Nanobody variants against a bacterial (2Fe-2S)-binding protein

Target, a bacterial (2Fe-2S)-binding protein: MPKLTVEGVGEFEVPAGKRLVLALVDEAGVDQLHACGGKAACTTCKVEFVSGEPDQMTEAEKRVLAAKGLSGVRLSCQIACDADLAVRCVSRFAGSGRKNAGTRPGDAIDPPPAWTTKG

Starting nanobody, numbered sequentially along its chain: ELQLVESGGGLVQAGGSLTVSCAASGRSFDLYNMAWSRQAPGKERELVAGITFIGYPRYADTVKGRFTISRDNAKNTLYLQMNSLKPEDTAMYYCAANEYGFGLKPEAYSYWGQGTQVTVSG

Backbone model:
Amino acid sequence: MPKLTVEGVGEFEVPAGKRLVLALVDEAGVDQLHACGGKAACTTCKVEFVSGEPDQMTEAEKRVLAAKGLSGVRLSCQIACDADLAVRCVSRFAGSGRKNAGTRPGDAIDPPPAWTTKG
Amino acid sequence: ELQLVESGGGLVQAGGSLTVSCAASGRSFDLYNMAWSRQAPGKERELVAGITFIGYPRYADTVKGRFTISRDNAKNTLYLQMNSLKPEDTAMYYCAANEYGFGLKPEAYSYWGQGTQVTVSG
């Protein structure tokens, strides 16, 4: 099983292929924001990688990050836990002023992934 | 704040086509997820189509293959092309928007237009 390390929280074994946003909530117990429900329709699921950042990303993730002018972060709803990952959660419900973290994301990456490279 | 105004509704024969439009003003349209909903008399609102701010569409099963949602960010306009219309498509059609939320439920949206009536006869 892949190991997910969350800086300041711990290390967790996670099912291979599980969406990173779901692993953060389920295995790590983090109050990770996902306001759009993991649909590449916001940036609230953003994380910073410490190690194990994948070389590829979905076209949706690439376009969202470009449209919002973000660098140095990845969208956890667009990443599957296929290998050992280490991340820092930088977008948490606590202190956000929001009513909730968002609708729980589905099990599969949404929109259906079209893979591209980091730019 | 974002303001939304629908237009293009009307009477159309079953099997026909119609495009409704939603003009947005105020804040930057290109940052918003958009959707179309509809409400027939005595029924709950139903989200029929949505499109993310980067252009990924989603459709309710009831309109799949018949309706096309699109957006033109240069004109701050959202469109719904409706083909193969059925009497069951008769409803008030509402444009909706949210900067963060997206999906096929009304709770995902914070801004709403006043609606445009589509009536399908026959």

All structures and binding outcomes here come from computed models of the complex, not from measurements.

1. Problem: Does editing binder asparagine 33 to tyrosine in CDR1 impair binding? Solution: Yes, predicted binding is impaired, and the starting design stays the baseline. Neither version docks reliably, so contacts cannot explain the difference.

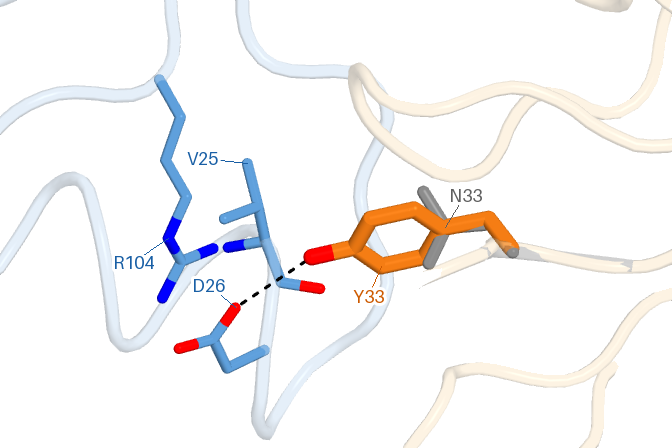
Asparagine 33 (gray) to tyrosine (orange), with target Val25, Asp26 and Arg104 (blue) and the old binder overlaid on the new pose. The close-ups each come from a single predicted structure, whose polar contacts are dashed; the description keeps to bonds found in a majority of the models.

2. Problem: Does glycine 103 to arginine in CDR3 improve binding? Solution: No, predicted binding is worse. The binder's placement remains uncertain, leaving the cause unclear.

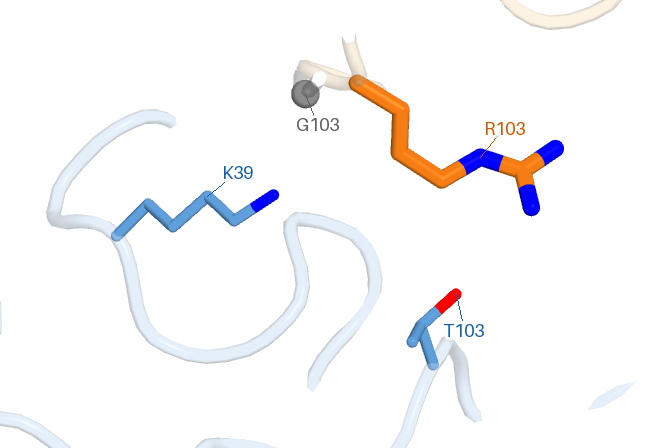
Binder glycine 103 to arginine, with target Lys39 and Thr103.

3. Problem: Does threonine 52 to methionine in CDR2 leave affinity intact? Solution: No, predicted affinity drops. This round also offers no dependable contacts to interpret.

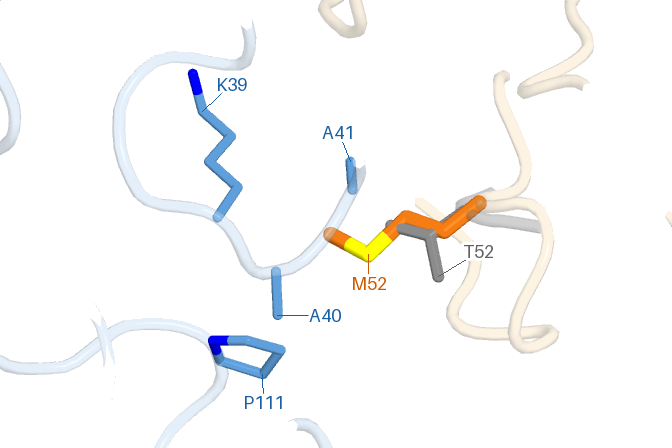
Threonine 52 to methionine, with target Lys39, Ala40, Ala41 and Pro111.

4. Problem: Does phenylalanine 102 to aspartate in CDR3 impair binding? Solution: No, it improves predicted binding and joins the baseline. The previously unsettled binder now takes a defined position, with Asp102 lying against target Lys39 and forming a salt bridge. A negative carboxylate probably suits this positive neighbour better than an uncharged ring does.

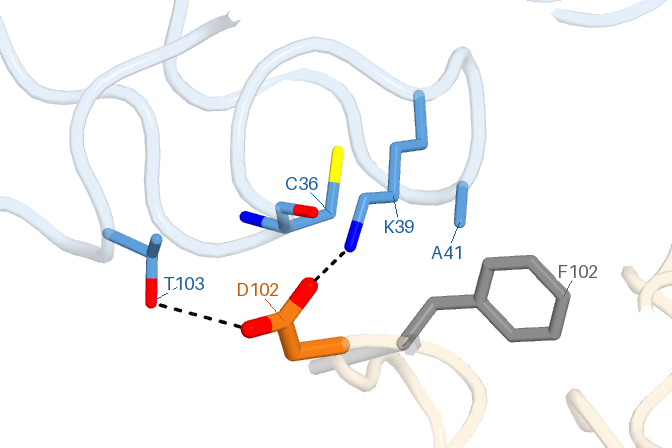
Phenylalanine 102 to aspartate, with target Cys36, Lys39 and Thr103.

5. Problem: Does glycine 103 to proline in CDR3 improve binding? Solution: Yes, predicted binding improves greatly, and the edit is kept. Glycine made no consistent contact, whereas proline rests on target Lys39 and Ala41. Binder Asp102 gains contact with target Cys36, and binder Leu104 with Lys39. Meanwhile, binder Thr52 leaves target Ala41, and binder Tyr100 leaves target Ala35 and Cys42. Proline's compact ring may both stiffen the loop and fill space, a combination that glycine and arginine lack.

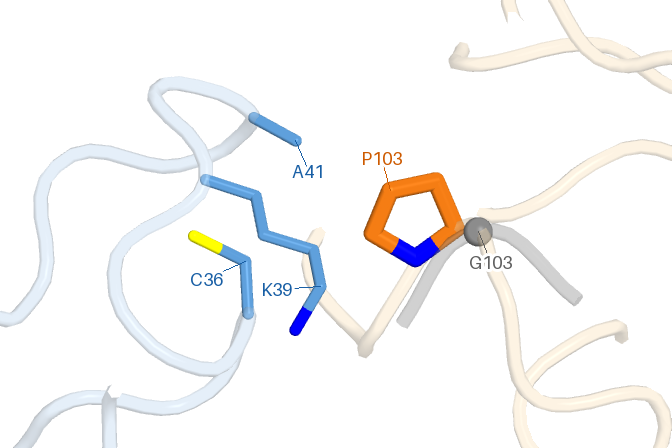
Glycine 103 to proline, with target Cys36, Lys39 and Ala41.

6. Problem: Does aspartate 102 to tryptophan in CDR3 preserve affinity? Solution: No, predicted affinity falls sharply. Aspartate touched target Cys36, salt-bridged Lys39 and hydrogen-bonded to Thr103, while the variant cannot be placed reliably. The bulky, neutral ring probably cannot replace those polar interactions.

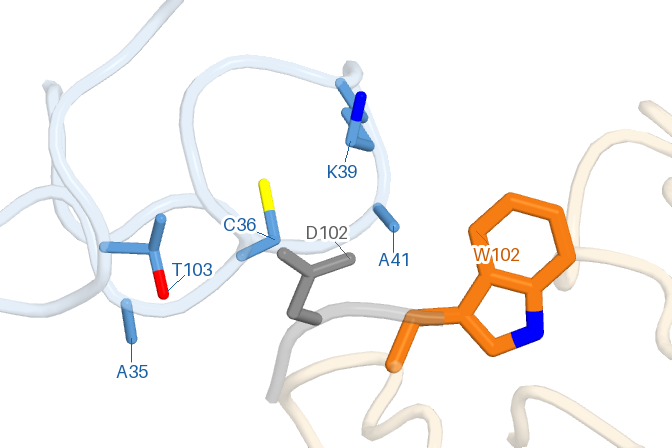
Aspartate 102 to tryptophan, with target Cys36, Lys39 and Thr103.

7. Problem: Does isoleucine 54 to aspartate in CDR2 weaken binding? Solution: Yes, predicted binding is far weaker. Isoleucine sat against the target's helical Ala60, Arg63 and Val64, with a backbone hydrogen bond to Arg63. With aspartate, no convincing arrangement emerges. Despite the arginine's positive charge, this patch seems to need a nonpolar partner.

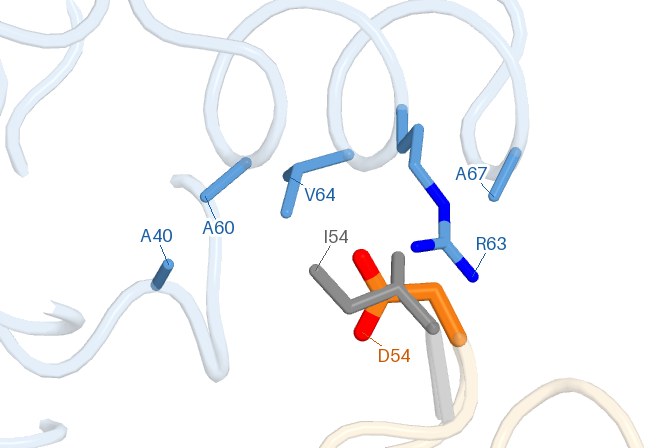
Isoleucine 54 to aspartate, overlaid on the earlier pose, with target Ala60, Arg63 and Val64.

8. Problem: Does phenylalanine 53 to methionine in CDR2 strengthen binding? Solution: No, modelled binding is much worse. The ring contacted target Ala41, Cys42, Val64, Ala67 and Lys68, of which methionine retains only Ala41 and Lys68. Although binder Tyr56 now reaches target Ala60, a slender, flexible chain apparently spans the target's loop and helix less well than a broad ring.

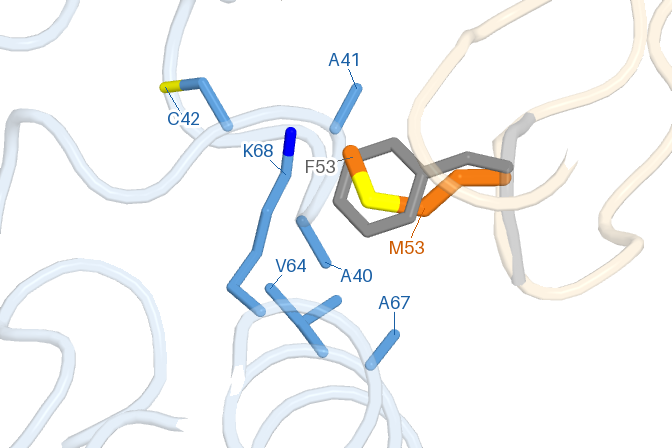
Phenylalanine 53 to methionine, with target Ala41, Cys42, Val64, Ala67 and Lys68.

9. Problem: Does tyrosine 100 to arginine in CDR3 leave affinity intact? Solution: No, computed affinity drops steeply. Tyrosine leaned on target Arg98 and shared a backbone-to-backbone hydrogen bond with target Cys36. Arginine loses both interactions and brings its positive charge near Arg98. Repulsion likely adds to the loss, which a renewed contact between binder Thr52 and target Ala41 does not offset.

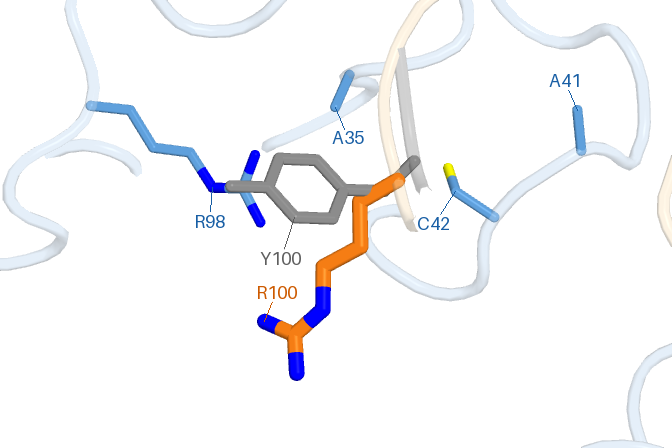
Tyrosine 100 to arginine, with target Ala35, Ala41, Cys42 and Arg98.

10. Problem: Does leucine 104 to threonine in CDR3 impair binding? Solution: No, predicted binding improves, and Thr104 joins Asp102 and Pro103 in the baseline. Both side chains touch target Lys39, so contacts do not explain the gain. A smaller, polar residue may be better suited to this charged neighbourhood.

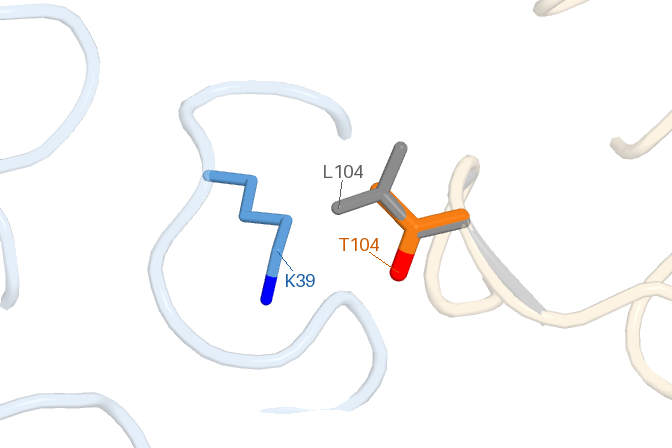
Leucine 104 to threonine, with target Lys39.

11. Problem: Does arginine 58 to lysine in CDR2 improve binding? Solution: No, binding is predicted to be far worse. Lysine keeps the salt bridge to target Asp110 but gives up contact with target Lys39. Binder Tyr56 gains target Ala60, while binder Phe53 loses target Cys42 and binder Tyr100 loses its bond to target Cys36. Charge alone seems insufficient, and arginine's longer reach and flat tip may matter.

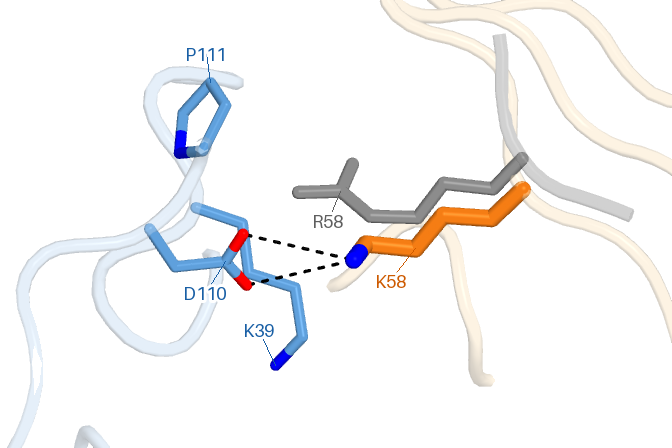
Arginine 58 to lysine, with target Lys39, Asp110 and Pro111.

12. Problem: Does aspartate 102 to serine in CDR3 maintain affinity? Solution: No, expected affinity is much lower. Serine still touches target Cys36, but the Lys39 salt bridge and Thr103 hydrogen bond disappear. Binder Phe53 also parts from target Cys42, and binder Tyr100 loses its backbone bond. Being small and polar is apparently not enough without the carboxylate.

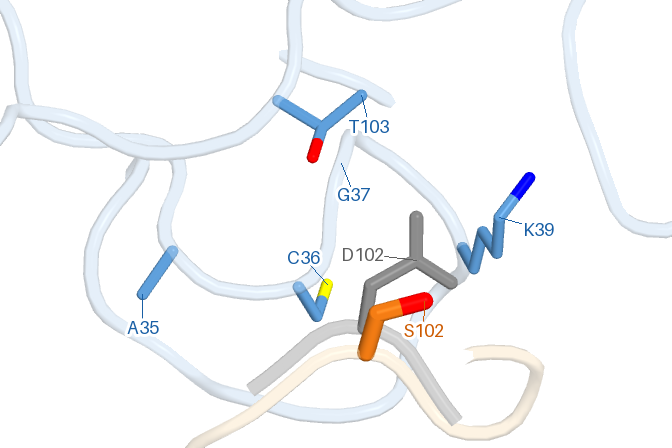
Aspartate 102 to serine, with target Cys36, Lys39 and Thr103.

13. Problem: Does aspartate 102 to phenylalanine impair binding with Pro103 and Thr104 now in CDR3? Solution: Yes, predicted binding suffers severely. Aspartate's contacts with target Cys36, Lys39 and Thr103 give way to an uncertain placement. The neighbouring edits seem unable to compensate for losing its charge pairing.

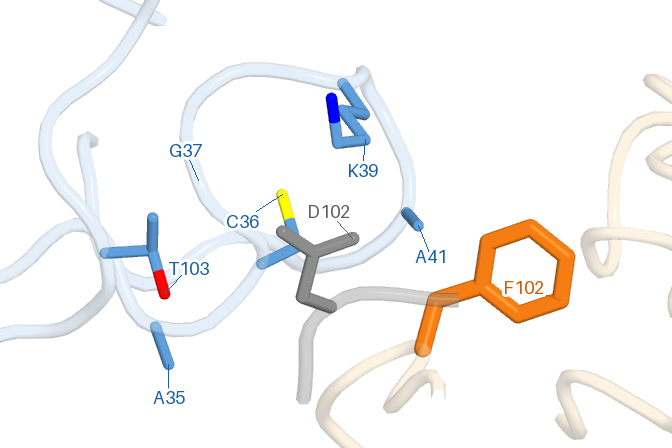
Aspartate 102 to phenylalanine, with target Cys36, Lys39 and Thr103.

14. Problem: Does glycine 101 to isoleucine in CDR3 improve binding? Solution: No, modelled binding is far worse. Either residue only grazes target Ala35 and Cys36, but contacts shift elsewhere. Binder Thr52 and Tyr100 gain target Ala41 and Cys42 respectively, and binder Ile54 gains a backbone hydrogen bond with target Arg63. However, binder Asn33 and Asp102 lose their packing against target Ala41 and Lys39 respectively, and Tyr100 loses its backbone bond. Glycine may permit a loop shape that branched isoleucine disfavors.

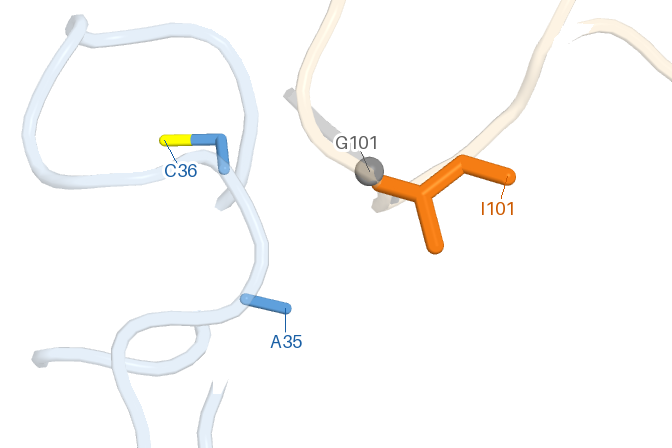
Glycine 101 to isoleucine, with target Ala35 and Cys36.

15. Problem: Does phenylalanine 53 to tyrosine in CDR2 leave affinity intact? Solution: No, predicted affinity drops, though less than with methionine in round 8. Tyrosine retains the ring's contacts and adds a hydrogen bond to the backbone of target Cys42, but binder Leu31 loses its backbone hydrogen bond with target Lys68. Accommodating the hydroxyl may cost more than its bond returns.

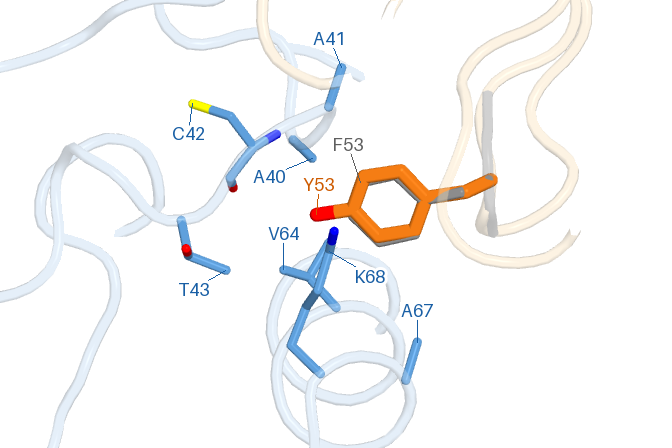
Phenylalanine 53 to tyrosine, with target Ala41, Cys42, Val64, Ala67 and Lys68.

The best design comes from round 10, carries Asp102, Pro103 and Thr104, and is predicted to bind far better than the start, with a confidently modelled interface.

Its sequence: ELQLVESGGGLVQAGGSLTVSCAASGRSFDLYNMAWSRQAPGKERELVAGITFIGYPRYADTVKGRFTISRDNAKNTLYLQMNSLKPEDTAMYYCAANEYGDPTKPEAYSYWGQGTQVTVSG

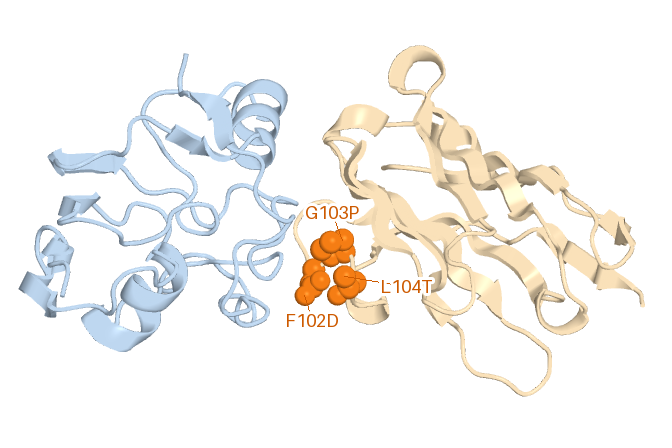
The whole final complex, with the target pale blue, the binder pale orange and side chains that differ from the start as orange spheres.

The predictions favor a binder that surrounds target Lys39 with a negative Asp102, a compact, rigid Pro103, a small, polar Thr104 and an Arg58 that also pairs with target Asp110. They favor nonpolar Phe53 and Ile54 against the target's helix, and Gly101 beside a Tyr100 whose backbone bonds to target Cys36. Binder Leu31, Asn33 and Tyr56 add contacts with target Lys68, Ala41 and Pro111 respectively.

On the binder, the predictions argue against aromatic residues or serine at 102, negative charge at 54, positive charge at 100 and bulk at 101. Even conservative edits, such as lysine at 58 or methionine or tyrosine at 53, are expected to weaken binding.